Side-chain changes in a minibinder against a DUF567-domain protein

A binder that lies across exposed β-strands must accommodate nonpolar, polar and charged side chains within a short distance of one another. The site on the DUF567-domain-containing protein from Neocallimastix californiae posed this problem, with isoleucine, valine and tyrosine set among glutamine, threonine, lysine and aspartate. All structures and binding outcomes here were computed rather than measured, and reflect how a model judged each variant's interface.

Target sequence: MELVNDRDREVTNPKNPIIAINQRFVHDKEITLLLKEKILSFSNEDYIVKDTEGISYFKCKGKAFSIRDKKFINDTDNNPILVIQNKILSLKGQMDLLDGKDNSKVIGKITPDSLLVKKKFTVQFYNKSTSNIEYVDMNCDYSGSICEVIYHEGKEETLICEITKKELEEKYALSSQDDYYIKIAPGVDSALMMAIALCFDDFKNEQTYK

Starting 75-residue minibinder: MSKKTKSELSEELLAQVNNIAFDKFMDMRYSQHKLFKAIAELLPEEKRDAYRERKAELRKSQVKDFFEAQEKLNQ

The two are predicted to dock like this:
């Protein structure tokens, strides 16, 4: 039986904006982005990341343009934004978030808290709004259907993003392009949340039972 | 590709060193974060807020010191 999430699921803007990649990815309103499961395993065409209203936000490079061990996120004009790469020789299963224009520059890290059970992750990044290196926690459920992204500001724990698998697809055959809703609070860098969602998808698919 | 000047090579090397240093700094901070979290969970509840505030002050100071040190190296 899947766990029933009994927490308040409303995403809330933090007191300080989260500006990890660039202020242009920080919106004044809540947005919900759509993402396909195993996005880099599909066709050679790029995947355009849109919100629930059809507005395009990002482009995930297709299989034909992917380099092994790297995932590329561009903006809609095809400018490089982020590269997600497994940290080579990492005993902790770490993912590096690299600047899209300079892939030698690490701008964030996503690390599972346990290699045996990948349900909790620590995301570390430099926040331009606070001039500090900060973190968010990814808390995922047992089934890999929900991931909650929690930002800590002193004593406050703010739900800034929620990634959920579309529940209707469980009832019907999956025929849509998109399998995940990524709900992002206002004041939160959506490029960072896209990287988190791609990592969640990867970790979930590594954890699929066999 | 044209041959790079000595000055251009020095700037590229310094940028690489700065990127590596920041990468290693973030790795150290992750380990420190895990340690501080474990310590906070062992403390009595009434002491946890003070510990977390002191931790936050230390970690903010570390970031400031790191970038100040990098600026001095770039002179």
């Amino acid at each position: 039986m899947e766990l029933v999430n009994d927490r308040d699921r409303e995403v809330t803007n933090p007191k300080n904006p989260i500006i990890a990649i660039n202020q242009r990815f920080v919106h004044d309103k809540e947005i919900t982005l759509l993402l396909k499961e195993k996005i880099l395993s599909f066709s050679n065409e790029d995947y355009i990341v849109k919100d629930t209203e059809g507005i395009s936000y990002f482009k995930c490079k297709g299989k034909a343009f992917s380099i092994r061990d790297k995932k590329f996120i561009n903006d809609t004009d095809n400018n490089p934004i982020l590269v997600i790469q497994n940290k080579i020789l990492s005993l902790k299963g770490q993912m590096d978030l690299l600047d899209g224009k300079d892939n030698s520059k690490v701008i964030g890290k996503i690390t599972p808290d346990s290699l045996l059970v990948k349900k909790k992750f620590t995301v570390q990044f430099y926040n331009k709004s606070t001039s500090n290196i900060e973190y968010v926690d990814m808390n995922c459920d047992y089934s890999g259907s929900i991931c909650e992204v929690i930002y800590h500001e002193g004593k406050e724990e703010t739900l800034i993003c929620e990634i959920t698998k579309k529940e209707l697809e469980e009832k019907y055959a999956l025929s849509s392009q998109d399998d995940y809703y990524i709900k992002i609070a206002p004041g939160v860098d959506s490029a960072l949340m896209m990287a988190i969602a791609l990592c969640f998808d990867d970790f979930k698919n590594e954890q699929t039972y066999k | 590709m044209s041959k790079k000047t000595k000055s251009e090579l020095s700037e590229e090397l310094l940028a690489q060193v700065n990127n590596i240093a920041f990468d290693k700094f973030m790795d150290m901070r992750y380990s420190q974060h895990k340690l501080f979290k474990a310590i906070a969970e062992l403390l009595p509840e009434e002491k946890r807020d003070a510990y977390r505030e002191r931790k936050a002050e230390l970690r903010k100071s570390q970031v400031k010191d790191f970038f100040e040190a990098q600026e001095k190296l770039n002179q």

The binder's first helix made most of the starting contacts, through positions 19 to 34, and its second helix supplied the rest. Each step applied one or two changes to the best design so far.

Step 1 combined D23W and H33N in the first helix. Binder D23 had formed salt bridges with target K87 and K109, touched V106 and lain near the like-charged D96, while binder H33 had rested on target Y135. The pair was predicted to be strongly unfavorable for binding and was dropped. No reliable bound arrangement emerged, so the loss could not be traced to either change.

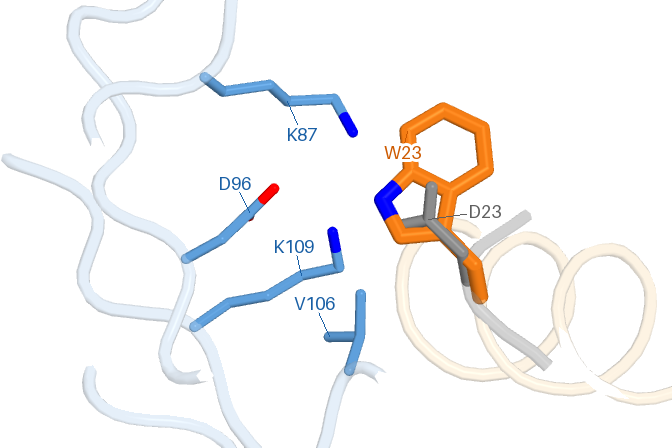
D23W overlaid on the earlier design's pose near target K87, D96, V106 and K109, with the old side chain gray, the new one orange and target residues blue. Here and below, any dashes link polar atoms that lie close in one sampled model; the text counts only contacts that most of the models share.

Step 2 made D23V alone, replacing the aspartate beside those two target lysines. The variant showed greatly reduced binding in the model and was discarded. V23 held no lasting contact, and binder N19 lost its hydrogen bond to target S104, M26 its packing against target K109, and K34 its salt bridge to target D113. Valine offers lysine no polar partner and is less suited to helices than many unbranched residues, which may have unsettled the wider interface.

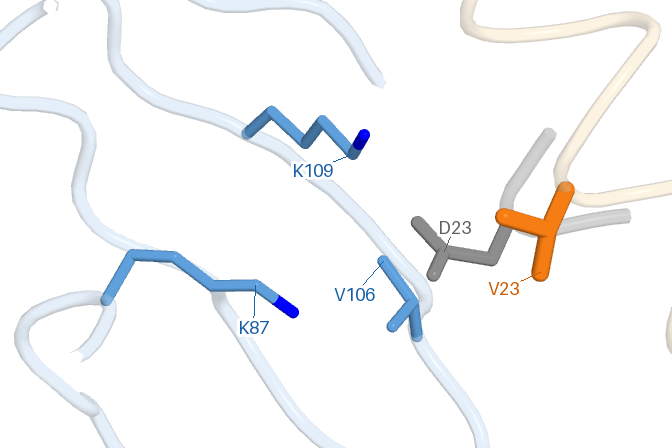
D23V with target K87, V106 and K109.

Step 3 paired K60R with F67Y in the second helix. Binder K60 had only grazed target T130 and N132, and binder F67 had lain against target Y126. With both in place, predicted affinity fell sharply, and neither was kept. The model could not place the variant with confidence, leaving the cost of these chemically modest changes unexplained.

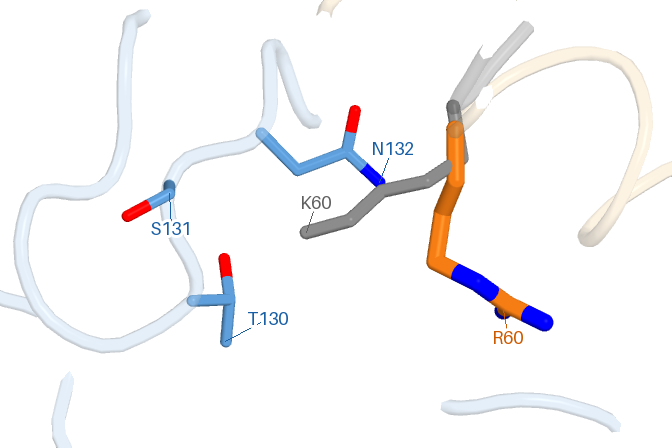
K60R with target T130, S131 and N132.

Step 4 introduced M26K in the first helix. The methionine had packed against target G108, K109 and Q124, and its backbone had hydrogen-bonded to Q124. The variant was expected to bind far less tightly than the starting design, which remained the best so far. Its placement was uncertain, but a positive charge beside target K109 was plausibly a poor substitute for nonpolar packing.

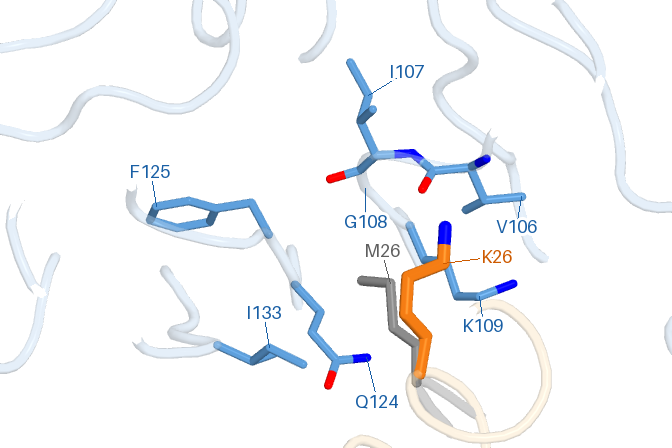
M26K overlaid on the earlier design's pose near target V106, G108, K109 and Q124.

Step 5 combined E57A and K60H in the second helix, where E57 had made no consistent contact and K60 had brushed target T130 and N132. Predicted binding improved, and both changes were carried forward. A57 likewise stayed out of steady contact, whereas H60 packed against target N132 and hydrogen-bonded to it. The compact ring may have fitted there better than a flexible lysine, although neither change was tested alone.

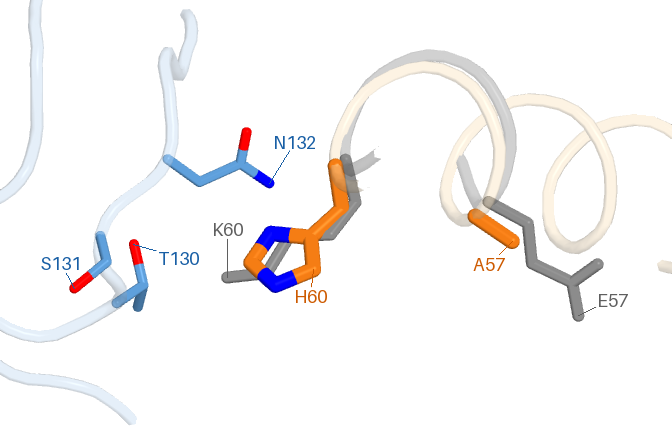
K60H and E57A with target T130, S131 and N132.

Step 6 made F25G, removing a first-helix ring that had leaned on target I133. The change was computed to be highly unfavorable for binding and was rejected. No dependable complex was obtained. Glycine both removes nonpolar surface and destabilizes helices, and either effect could have been responsible.

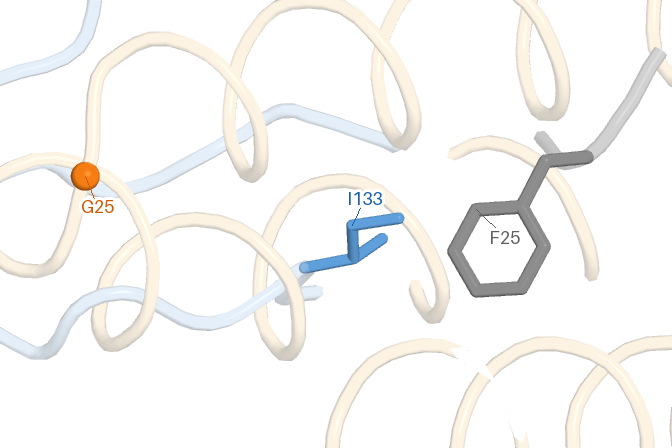
F25G overlaid on the earlier design's pose beside target I133.

Step 7 introduced H33Y where the binder's histidine had touched target Y135. The variant showed essentially unchanged binding in the model and was not adopted. Y33 reached target T122 as well as Y135, while binder H60 lost its hydrogen bond to target N132. The position apparently had room for a larger ring but drew no net benefit from it.

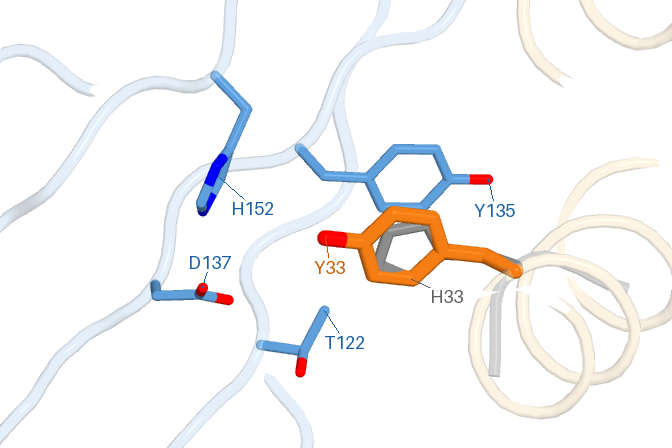
H33Y with target T122, Y135, D137 and H152.

Step 8 paired D27Q with H33F in the first helix. D27 had formed a salt bridge with target K109, and H33 had contacted target Y135. When both were put into the binder, predicted affinity fell steeply, and they were set aside. The variant had no convincing bound position. Because another aromatic ring had been tolerated at 33, the lost charge at 27 was the likelier cause, though it was not isolated.

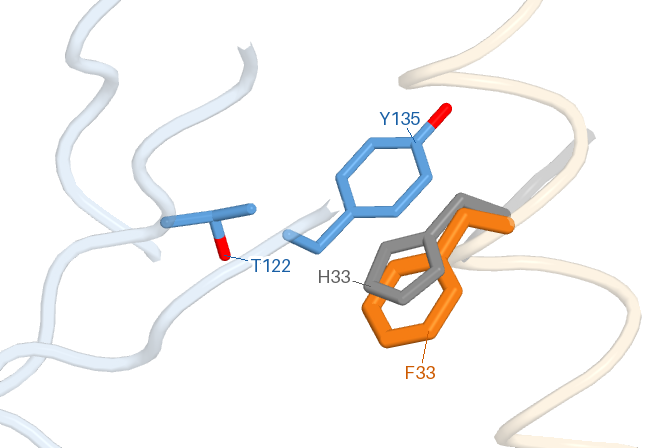
H33F overlaid on the earlier design's pose near target T122 and Y135.

Step 9 made D23N, at a binder aspartate that by then touched target V106 and paired with target K109. The variant was expected to bind about as well as the best design so far, and D23 stayed. N23 kept the V106 contact and hydrogen-bonded to K109, while binder Y30 gained packing against target K92. Taken with the valine result, this suggested that a small polar partner for K109 mattered more than a full charge.

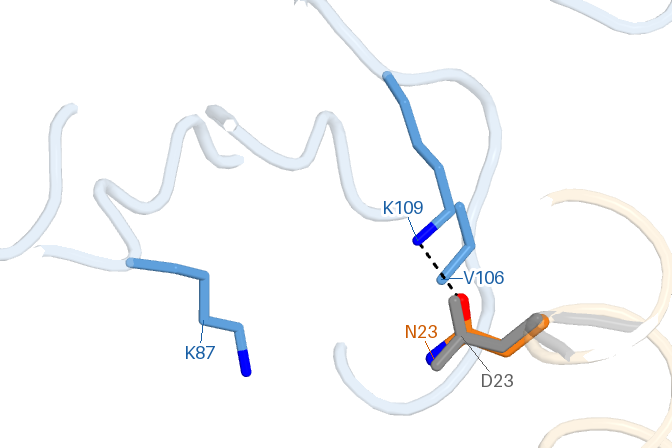
D23N with target K87, V106 and K109.

Step 10 introduced R29H in the first helix. The arginine had lain against target I133, with its backbone hydrogen-bonded to target Y135. Modelled binding improved, and H29 joined A57 and H60 in the best design so far. The histidine preserved both contacts and added packing and a side-chain hydrogen bond with Y135, which also bonded to the backbone of binder Y30. Binder H60 shifted its hydrogen bond from target N132 to the backbone of S131, and binder M26 lost contact with target G108 and K109. Closer engagement of Y135 by a short, polar ring probably outweighed those losses.

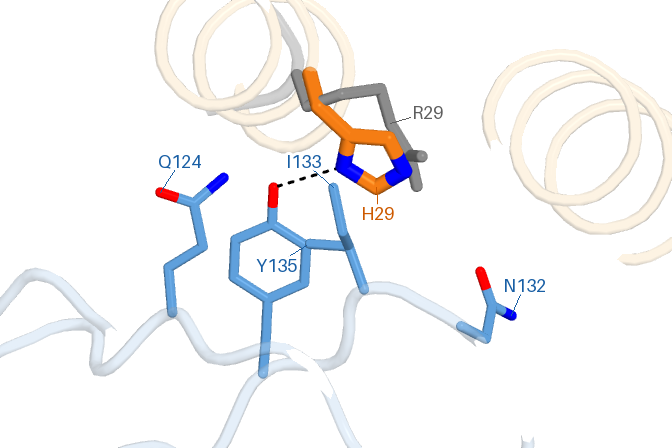
R29H with target Q124, N132, I133 and Y135.

Step 11 made F67L at the binder ring that rested on target Y126. The change was predicted to be neutral for binding, and F67 was retained. Leucine met the same tyrosine, suggesting that nonpolar contact sufficed without an aromatic ring.

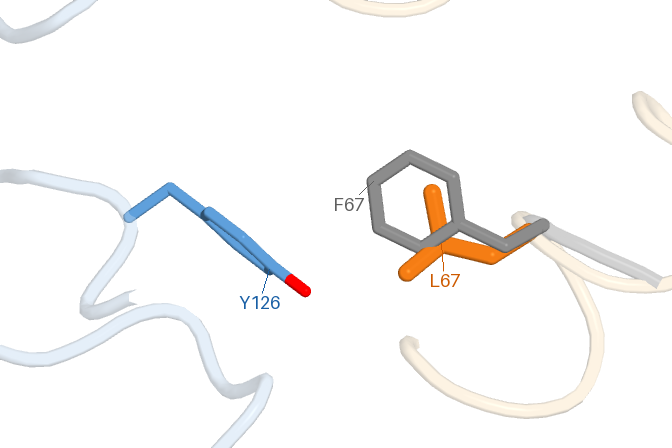
F67L with target Y126.

Step 12 combined M26K and H33A. Binder M26 had touched target V106 and Q124, bonding to the latter through its backbone, and binder H33 had sat against target Y135. The variant showed much weaker predicted binding and was dropped. It could not be positioned reliably. The result agreed with that for M26K alone, so the effect of alanine at 33 remained unknown.

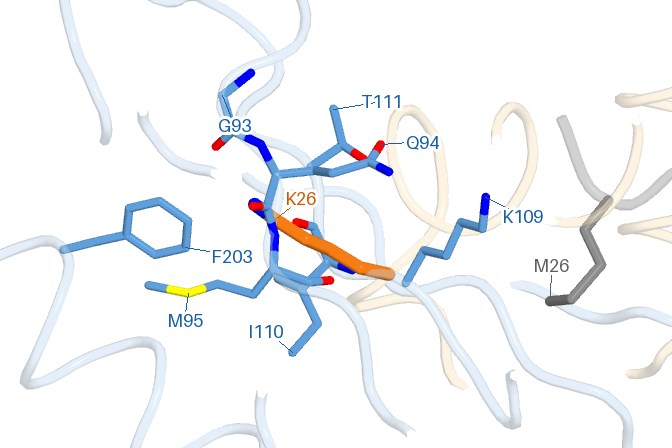
M26K overlaid on the earlier design's pose, with target residues including M95, K109, T111 and F203.

Step 13 introduced K55M at a second-helix position without persistent target contact. With methionine in place, computed affinity held, and the change was not taken forward. M55 also made no steady contact, which probably explained the neutral result. Binder H60 gained a hydrogen bond to the backbone of target T130 without evident benefit.

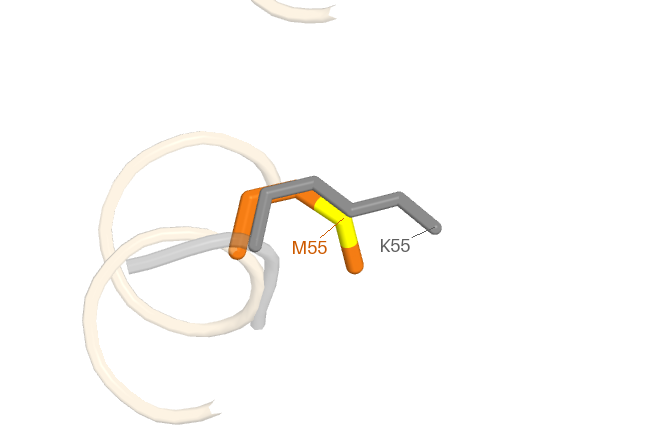
K55M, with no target residue close enough to be drawn.

Step 14 paired M26L with H29R. Binder M26 had contacted target V106 and Q124, while binder H29 had packed against target I133 and Y135 and hydrogen-bonded to the tyrosine. The variant was expected to bind less tightly than the best design so far and was rejected. L26 touched target K109, Q124 and I133 and kept its backbone bond to Q124. R29 retained the I133 contact but held Y135 only through its backbone, and binder Y30 lost its bond to Y135. Undoing step 10 could have accounted for the decline, leaving leucine's share uncertain.

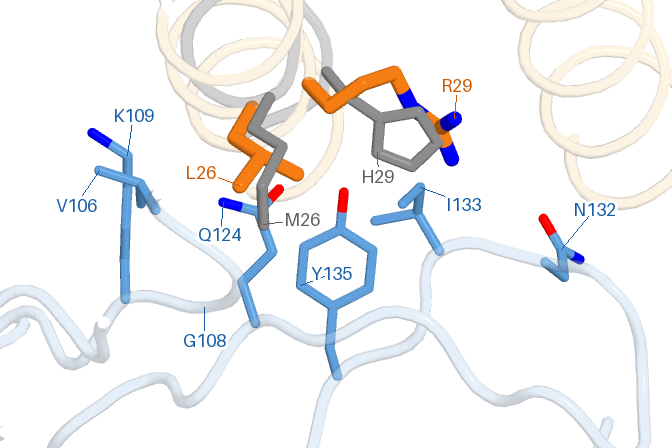
M26L and H29R with target V106, K109, Q124, I133 and Y135.

Step 15 repeated D23N, now in the design carrying H29, where the aspartate still touched target V106 and formed a salt bridge with K109. Predicted binding held, and D23 was kept. Asparagine again preserved the packing and offered K109 a hydrogen bond, supporting the inference that the charge was dispensable here.

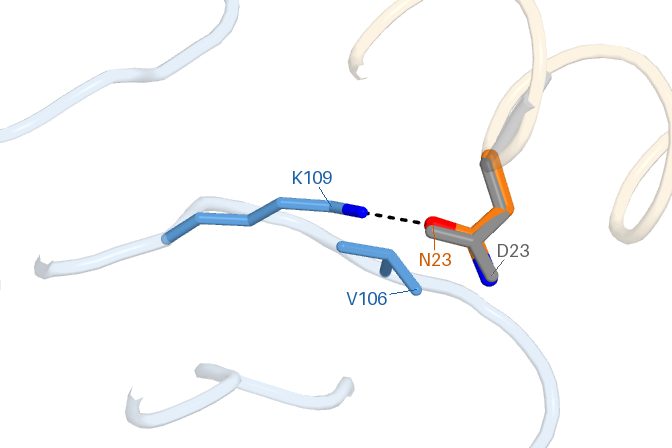
D23N with target V106 and K109.

Step 16 combined M26L and H29Y, replacing the methionine against target V106 and Q124 and the histidine against target I133 and Y135. The pair was predicted to be strongly unfavorable for binding and was discarded. L26 made the same contacts as in step 14, but Y29 touched only I133. Binder Y30 lost its bond to target Y135, N19 its packing against target S104, and K34 its salt bridge to target D113, although binder D23 gained one with target K87. Since this variant differed from that of step 14 only at position 29, tyrosine seemed to fit worse than arginine, perhaps because its rigid bulk shifted the helix.

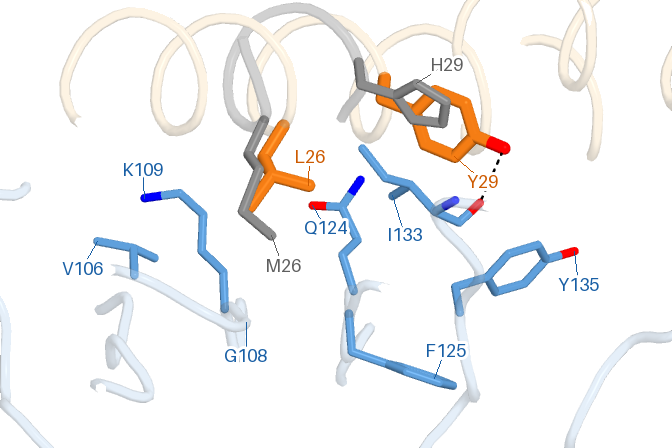
M26L and H29Y with target V106, K109, Q124, I133 and Y135.

Step 17 made S7K, early in the first helix, where serine had no stable contact with the target. The variant showed about the same modelled binding and was not retained. The lysine found no lasting partner either, as would be expected outside the interface.

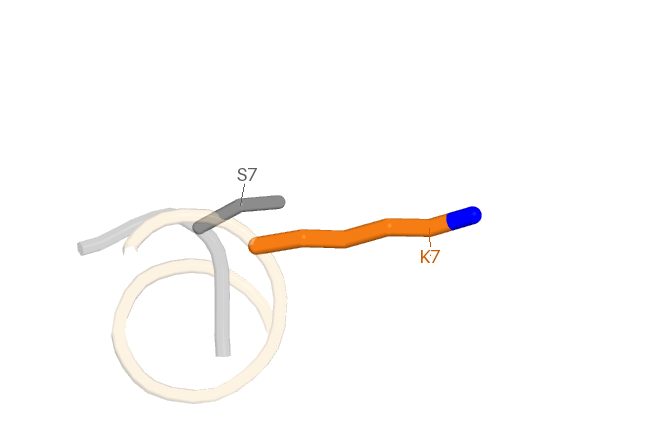
S7K, with no target residue near enough to be shown.

Step 18 introduced D49N in the second helix, where aspartate had packed against target K155 and formed a salt bridge with it. When asparagine was put in, predicted affinity held, and D49 remained. N49 kept the packing without the salt bridge, and binder M26 regained contact with target G108. The charge pair with this loop lysine therefore seemed to contribute little.

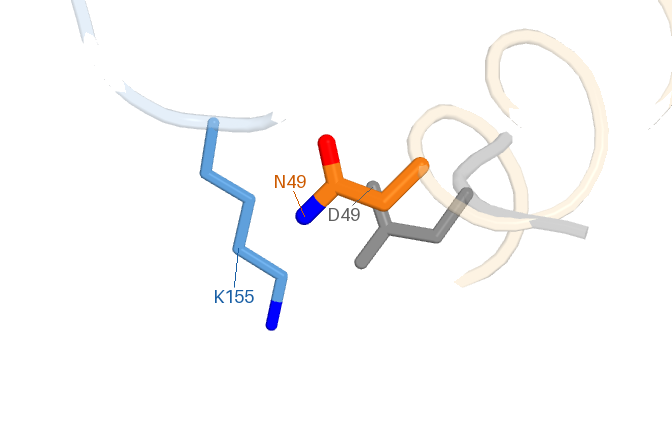
D49N with target K155.

The best design overall came from step 10 and carried R29H, E57A and K60H. It was predicted to bind far better than the starting design, and its interface was modelled with confidence.

Final sequence: MSKKTKSELSEELLAQVNNIAFDKFMDMHYSQHKLFKAIAELLPEEKRDAYRERKAALRHSQVKDFFEAQEKLNQ

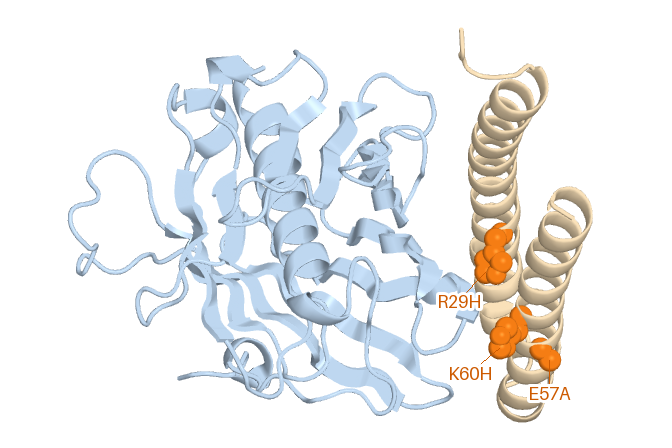
The whole final complex, with the target pale blue, the binder pale orange and the side chains that differ from the start as orange spheres.

The predictions favored a first helix that laid nonpolar side chains on the target's strands, with binder F22 and F25 against target I133 and binder M26 against target V106 and Q124. At binder position 29 they preferred histidine, which could both pack against target Y135 and hydrogen-bond to it, while histidine or tyrosine served at 33. Target K109 appeared to need a small polar partner at binder position 23, either aspartate or asparagine, and probably an acid at 27. Binder N19, Y30, K34 and K37 added contacts around this center but, like F22 and V63, were never varied.

On the binder's second helix, the predictions favored histidine at 60, beside target S131 and N132, in combination with alanine at 57. They accepted phenylalanine or leucine at 67 against target Y126 and were indifferent to the changes tried at 7, 49 and 55. They argued most directly against valine at 23, glycine at 25 and lysine at 26, and against returning to arginine at 29. Tryptophan at 23, glutamine at 27, tyrosine at 29 and the K60R and F67Y pair also looked best avoided, although that evidence came only from combined changes.